Student: The target is the MATH domain of the Arabidopsis thaliana protein At2g42470: QTSFTFEIDNFLEKGDAISPIFISGGCEWFIRVWQIEDHLAVTLSVPNLESLRYGWERRTKYSFIVLNQSGRELERTFEVEGLFCTELLEWCHPKVMPTNKLQEVCLENNKLIIEVQV

The starting antibody Fv, numbered sequentially along each chain, is: VH: QVQLVQSGAEVKKPGASVKVSCKGSGYTFTNDVIHWVRQAPGQRLEWIGEILLVLGVTYYNQKFKGRVTLTVDISASTAYMELSSLRSEDTAVYYCARSPFFFSTKNYSVVWGQGTLVTVSS VL: DVVMTQSPLSLPVTPGEPASISCRSSQSLLGPFGLTLLNWYLQKPGQSPQLLIYGVSYRASGVPDRFSGSGSGTDFTLKISRVEAEDVGVYYCMQSSYFPRTFGQGTKVEIK

Modelled complex:
Amino acid sequence: QTSFTFEIDNFLEKGDAISPIFISGGCEWFIRVWQIEDHLAVTLSVPNLESLRYGWERRTKYSFIVLNQSGRELERTFEVEGLFCTELLEWCHPKVMPTNKLQEVCLENNKLIIEVQV
Amino acid sequence: QVQLVQSGAEVKKPGASVKVSCKGSGYTFTNDVIHWVRQAPGQRLEWIGEILLVLGVTYYNQKFKGRVTLTVDISASTAYMELSSLRSEDTAVYYCARSPFFFSTKNYSVVWGQGTLVTVSS
Amino acid sequence: DVVMTQSPLSLPVTPGEPASISCRSSQSLLGPFGLTLLNWYLQKPGQSPQLLIYGVSYRASGVPDRFSGSGSGTDFTLKISRVEAEDVGVYYCMQSSYFPRTFGQGTKVEIK
């Protein structure tokens, strides 16, 4: 299991953000950080469906962590095991952090820092 | 005001290719998805594929695998769909549509281009 | 592919009366963590489709409150509480929970 850290400037103004593609366990991934209802949501996605073989599948354990500037953990999701396949290339955690807490986090330095462990 | 303007109607012979353009205005052409959807006469809407603009990530309906290519020219704010090896059943109106990558309870909208009629005559 | 089945396919209406359109999916659209990506579109005669409802029940900007969406799992409904002449056209449901994205057959609403 490896980690990828995505740092987002001006998240409250932007409302969502999409990470660069990163590699873990021999697979390419990206995340989208967004908001639904009263929570911060994070989606883990597999890019480029056309490059995957017919019947491709991958069982993947993943979790998301919200960090402050000093690297201290503010929120952590439970580790989840998702089955990714050519028909379902993304899995979402819709309740990573309450929106009101998100506002407090972002006001101090106008940044949101998400770590993905996958 | 967000708008998508597509290239004009085309008539093609079987075996040829067609490339339809979709030029956007009134928004940043970076954080959204451009979908391509077609509608043959009297038929339902059919999703062809989509391209996530910021990463250039493409997803294709397997029905069209090997015949369709989606690209984008960010500097020109223009997305393209190229469909090759045309057959008579590819006669349809082709639409582009812009949406956010995921829905949001704020400012969610889907904007459609005017459509491009492609006729494949045998 | 997820098959979306609409009923009825043709719906003649009298202005002022309610209308209801059903959309059923061949598998649950409830994705991981409860997200259901089901939209409704209206294609008026000679026009491109336009978004009416997204995420099962949220009205798009500018859509009158006589339109409402509901449902879960495999069964979804679009209701028009009082049909107006401008509401004629073909209504489509569309799912985006799975690849490929798929549409229903369409329901043609017309004045009788």

How does it sit?

Tutor: The structures are computed, so every binding effect here is a prediction rather than a measurement. Heavy-chain CDR-H2 covers target Ile18 and Phe30, while three CDR-H3 phenylalanines extend across target Arg32, Trp34 and Ile36. Light-chain CDR-L1 lies around target Cys92, and CDR-L3 meets target Glu87 through Leu89.

Student: Is heavy-chain S104Q a gain or a loss for binding?

Tutor: Seemingly a wash, as modelled. Serine has no steady contact, and glutamine hydrogen-bonds to target Asp16, perhaps only replacing bonds to water. The start remains our working design.

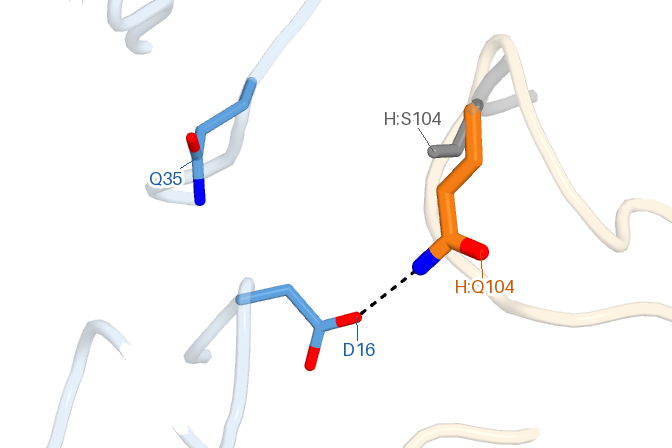
Heavy-chain S104Q near target Asp16 and Gln35, with the old side chain gray, the new orange and the target blue. Each close-up shows one of several predicted models, with close polar atoms joined by dashes; the text goes by what most predictions agree on, which may be fewer bonds.

Student: I need a binder at least as good as the working design. Does light-chain P32G clear that bar?

Tutor: Yes, it is predicted to surpass it, and it is kept. Proline rests against target Trp91, whereas glycine makes a backbone-to-backbone hydrogen bond with target Cys92. Glycine's flexibility and amide hydrogen, both missing in proline, plausibly allow that pairing.

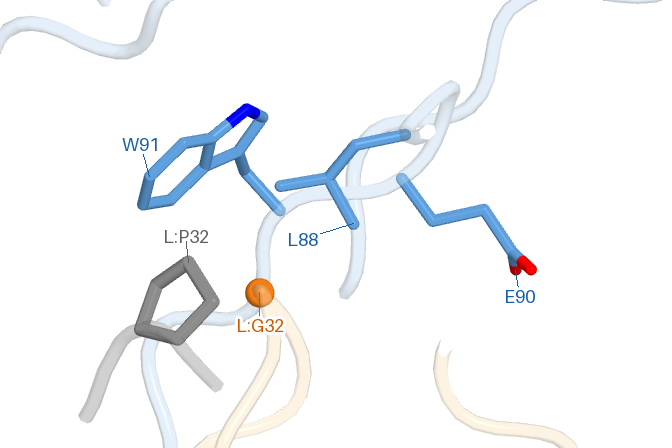
Light-chain P32G near target Leu88, Glu90 and Trp91.

Student: Is binding preserved with heavy-chain V57E, T58H and F103Y?

Tutor: No, predicted binding is greatly reduced, so they are dropped. Glu57 bonds to the backbone of target Asn48 but loses valine's contact with target Phe30, while His58 and Tyr103 retain the old partners. A charge beside a hydrophobic patch may be costly, though this step doesn't isolate it.

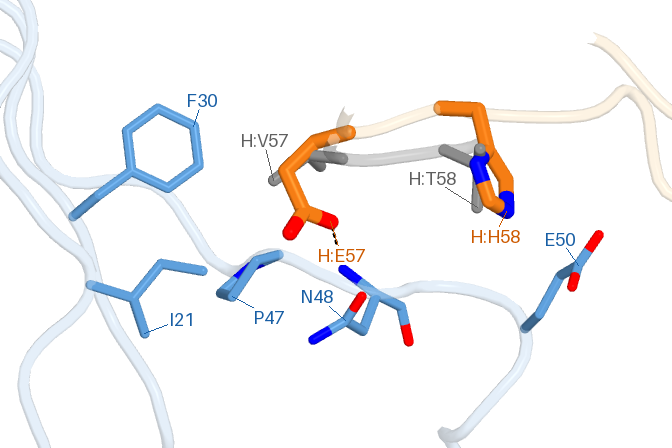
Heavy-chain V57E and T58H near target Phe30, Pro47, Asn48 and Glu50.

Student: Is the heavy-chain L55R variant predicted to be the better binder?

Tutor: No, predicted comparable, so leucine stays. Arginine gives up target Phe30 but hydrogen-bonds to the backbone of target Ile18 and Ser19, apparently an even trade.

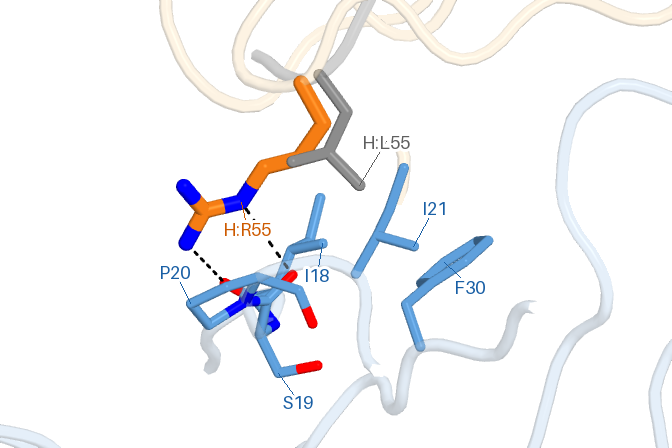
Heavy-chain L55R near target Ile18, Ser19, Pro20 and Phe30.

Student: Does heavy-chain G56N reduce the hold on the target?

Tutor: No, the modelled hold is essentially unaffected. Neither residue makes a steady target contact, and glycine stays.

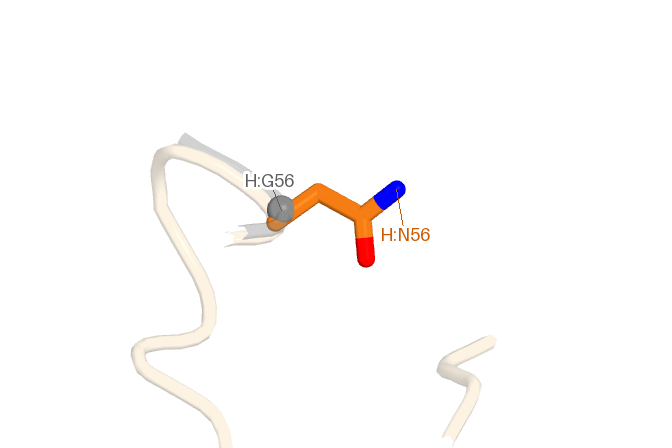
Heavy-chain G56N, with no target residue close enough to draw.

Student: Do heavy-chain L55N and F101P with light-chain Y98R strengthen binding?

Tutor: No, predicted binding gets weaker, and none is kept. Heavy-chain Asn55 only grazes target Ile18 and Phe30, and Pro101 loses Phe30, although its backbone bonds to target Arg32. Light-chain Arg98 loosens tyrosine's contact with target Leu88. Thinner packing across these sites may be responsible.

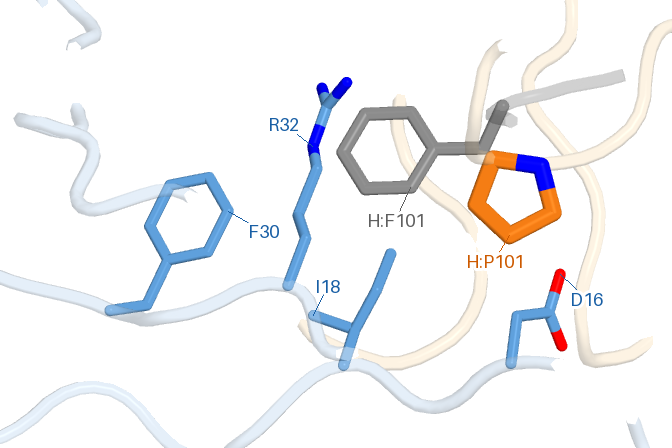
Heavy-chain F101P near target Asp16, Ile18, Phe30 and Arg32.

Student: Is heavy-chain L52W a gain or a loss?

Tutor: A large predicted loss, so leucine stays. Leucine sits against target Phe30, and tryptophan may be too bulky there. The variant cannot be placed reliably, however, so no new contacts can confirm that.

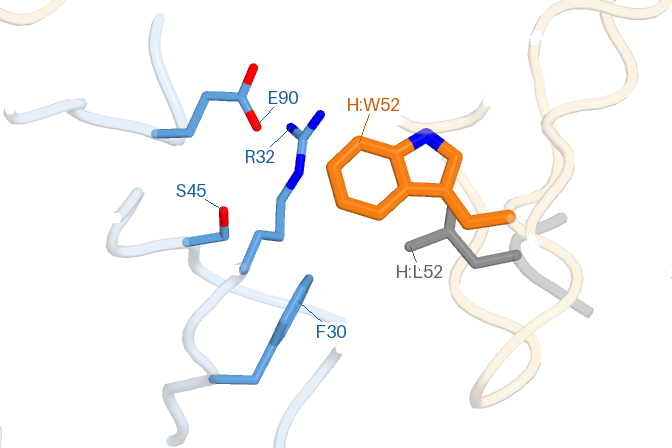
Heavy-chain L52W near target Phe30, Arg32, Ser45 and Glu90.

Student: Is heavy-chain F101E at least as good as the working design?

Tutor: Yes, it is predicted to match it, without displacing it. Glutamate keeps target Ile18, loses Phe30 and forms a salt bridge with Arg32, which may repay the lost ring packing.

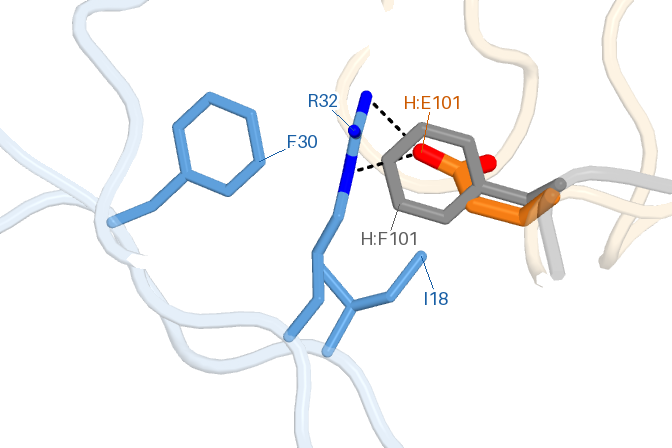
Heavy-chain F101E near target Ile18, Phe30 and Arg32.

Student: Is binding preserved with heavy-chain T58R?

Tutor: Yes, essentially preserved in the prediction, and threonine stays. Arginine loses the hydrogen bond to target Glu50 and merely brushes Pro47, suggesting that bond matters little.

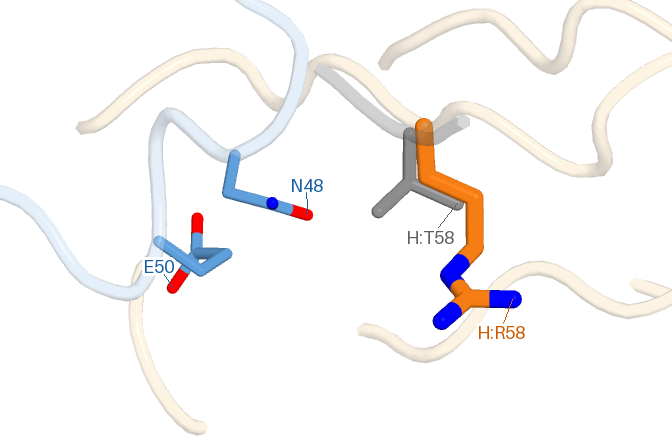
Heavy-chain T58R near target Asn48 and Glu50.

Student: Does heavy-chain L55N with light-chain L35Y and F99L make a better binder?

Tutor: Yes, predicted slightly better, and all three carry forward. Light-chain Tyr35 trades target Trp34 for Ile36, Glu37 and Pro94, hydrogen-bonding to Glu37. Light-chain Leu99 retains the backbone bond to target Glu87 and packing against Leu89. Heavy-chain Asn55 packs less than leucine, so tyrosine's reach may be compensating, but their shares are unresolved.

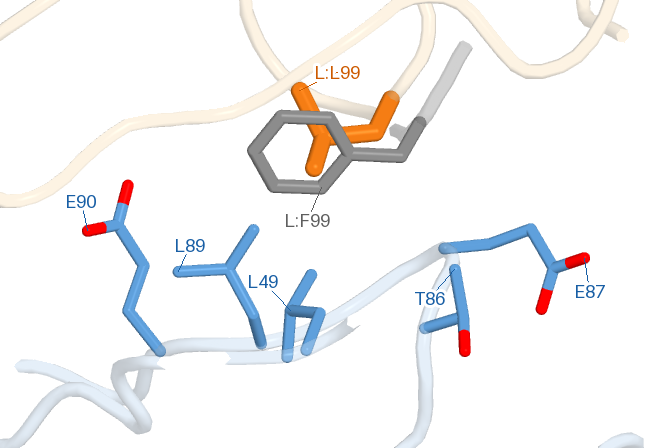
Light-chain F99L near target Leu49, Glu87 and Leu89.

Student: Does heavy-chain F101P with light-chain Y35F and L99F reduce the hold?

Tutor: Yes, the computed hold is reduced, so they are discarded. Heavy-chain Pro101 swaps packing against target Ile18 and Arg32 for a backbone bond to Arg32. Light-chain Phe35, lacking the hydroxyl, loses target Glu37 and also Pro94, while Phe99 keeps its backbone bond. Either of the first two replacements could explain it.

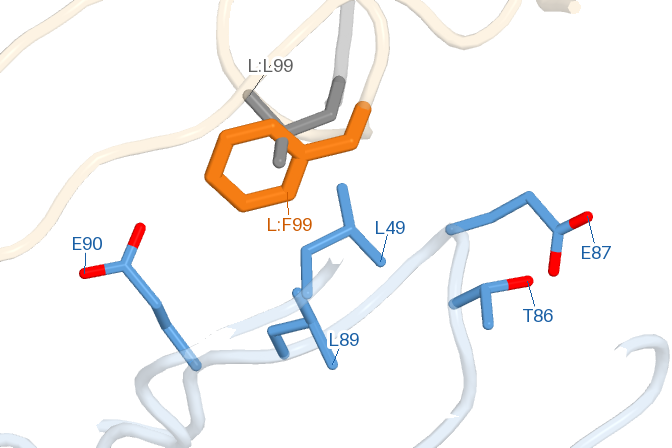
Light-chain L99F near target Glu87, Leu89 and Glu90.

Student: Does heavy-chain N55G strengthen binding?

Tutor: No, predicted binding weakens, so asparagine stays. Its faint contacts with target Ile18, Ser19 and Phe30 vanish, and heavy-chain Val57 leaves target Phe30 and Pro47. Glycine may make this loop too flexible.

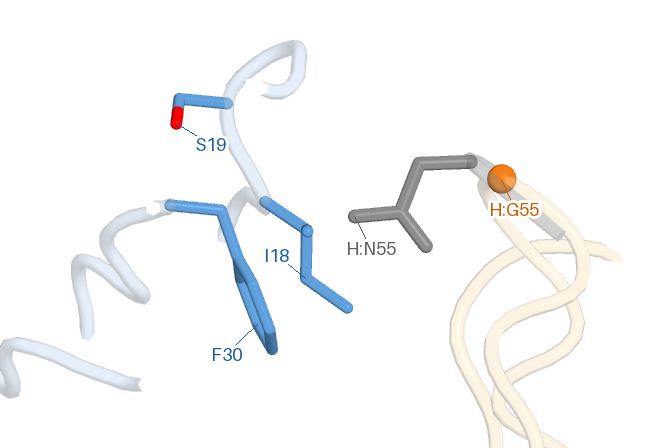
Heavy-chain N55G near target Ile18, Ser19 and Phe30.

Student: Are heavy-chain F29S and V54N with light-chain L99F a gain or a loss?

Tutor: Seemingly neither, by prediction, and the working design stands. Heavy-chain position 29 has no steady target contact either way, and Asn54 meets target Ile18 as valine does. Light-chain Phe99 adds target Leu49 and keeps its backbone bond.

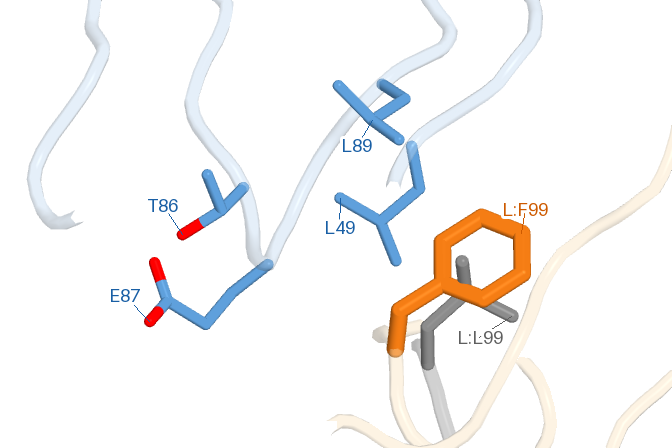
Light-chain L99F near target Leu49, Thr86, Glu87 and Leu89.

Student: Does heavy-chain F101W with light-chain Y35L and S97L at least match the working design?

Tutor: No, it is predicted to fall short and is set aside. Heavy-chain Trp101 adds target Asp16, and light-chain Leu97 settles against target Leu88. But light-chain Leu35 exchanges target Glu37 and Pro94 for Trp34 and Cys92, which may outweigh those additions.

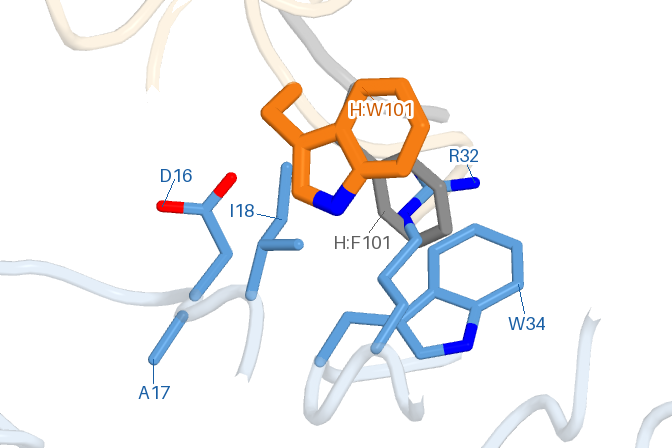
Heavy-chain F101W near target Asp16, Ile18 and Arg32.

Student: Is binding preserved with heavy-chain F101Q plus light-chain G31V and G32F?

Tutor: No, it is reduced in the model, and none is kept. Light-chain Phe32 lies against target Val80 and Trp91 but forfeits the backbone bond to Cys92, a plausible cause. Light-chain position 31 still only skims target Leu88. Heavy-chain Gln101 bonds to the backbone of target Ile18 but loses Arg32, which could also matter.

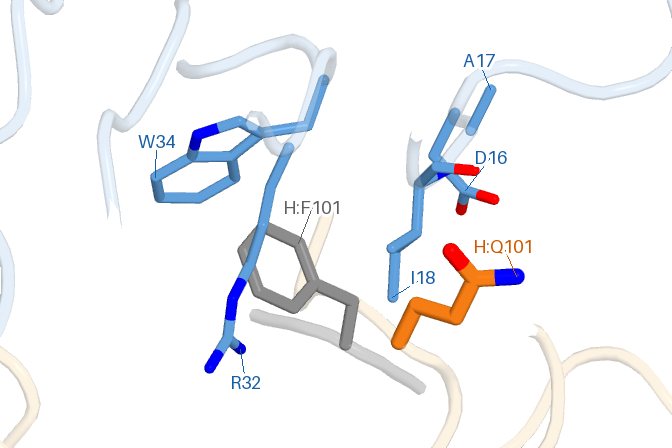
Heavy-chain F101Q near target Asp16, Ile18 and Arg32.

Student: Do heavy-chain T58K, F101Y and F102A give a better binder?

Tutor: Yes, predicted better, and this becomes the working design. Tyr101 keeps target Ile18 and Arg32 and adds a hydrogen bond from its own backbone to Arg32. Ala102 retains target Trp34 but releases Arg32 and Thr43, and position 58 has no steady contact before or after. Removing one ring may let its neighbor settle, though no replacement can be credited alone.

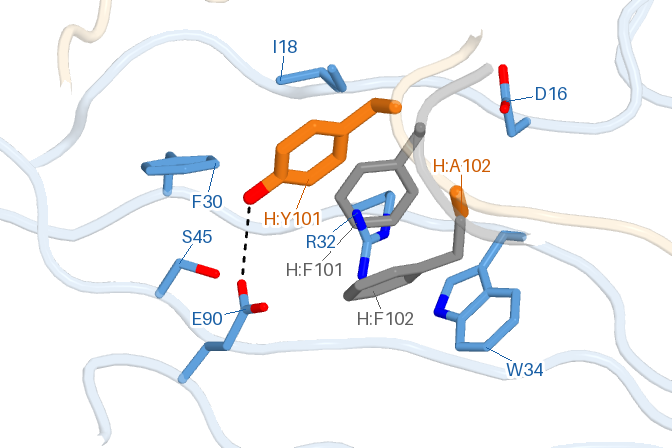
Heavy-chain F101Y and F102A near target Ile18, Arg32 and Trp34.

Student: Does heavy-chain N55L with light-chain Y35F and L99F reduce the hold?

Tutor: Yes, the predicted hold is reduced, so they are dropped. Heavy-chain Leu55 regains target Ile18 and Phe30 but loses the bond asparagine now makes to the backbone of target Ser19. Light-chain Phe35 trades target Glu37 for Trp34, and Phe99 adds packing against target Glu87 and Glu90. Extra hydrophobic contact apparently fails to replace the polar contacts.

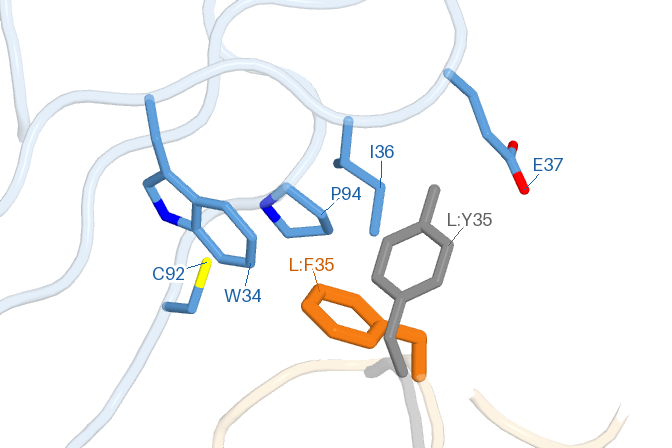
Light-chain Y35F near target Trp34, Ile36, Glu37 and Pro94.

Student: Which design comes out best overall?

Tutor: The one carrying heavy-chain L55N, T58K, F101Y and F102A with light-chain P32G, L35Y and F99L. It is predicted to bind far better than the start, with moderate confidence in its interface: VH: QVQLVQSGAEVKKPGASVKVSCKGSGYTFTNDVIHWVRQAPGQRLEWIGEILLVNGVKYYNQKFKGRVTLTVDISASTAYMELSSLRSEDTAVYYCARSPYAFSTKNYSVVWGQGTLVTVSS VL: DVVMTQSPLSLPVTPGEPASISCRSSQSLLGGFGYTLLNWYLQKPGQSPQLLIYGVSYRASGVPDRFSGSGSGTDFTLKISRVEAEDVGVYYCMQSSYLPRTFGQGTKVEIK

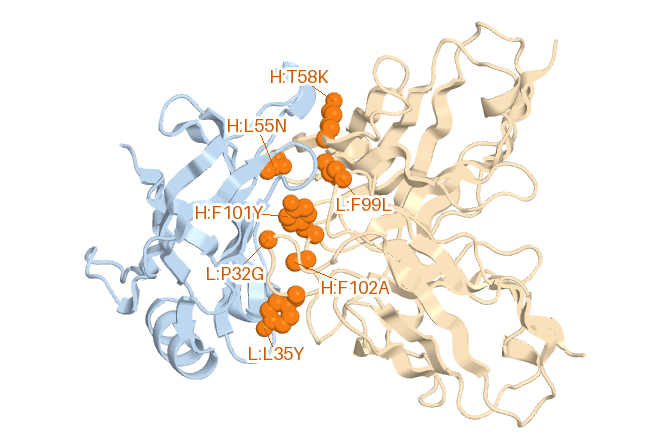
The final complex, with the target pale blue, the binder pale orange and side chains differing from the start as orange spheres.

Student: What does this target want from a binder?

Tutor: On the heavy chain, the predictions favor modest hydrophobic side chains, Leu52 and Val57, against target Phe30, with Asn55 beside target Ser19. They favor Tyr101 across target Ile18 and Arg32, paired with a small Ala102, while Phe103 covers target Trp34 and Ile36.

On the light chain, they favor backbone pairing from Gly32 to target Cys92, the one gain traced to a single replacement. Tyr35 reaching target Glu37 looks useful, though that evidence comes from combined replacements. Either leucine or phenylalanine at position 99 maintains the backbone bond to target Glu87.

They argue against tryptophan at heavy-chain 52 and glycine at heavy-chain 55. Less certainly, they disfavor glutamate at heavy-chain 57, proline at heavy-chain 101 and bulk at light-chain 32.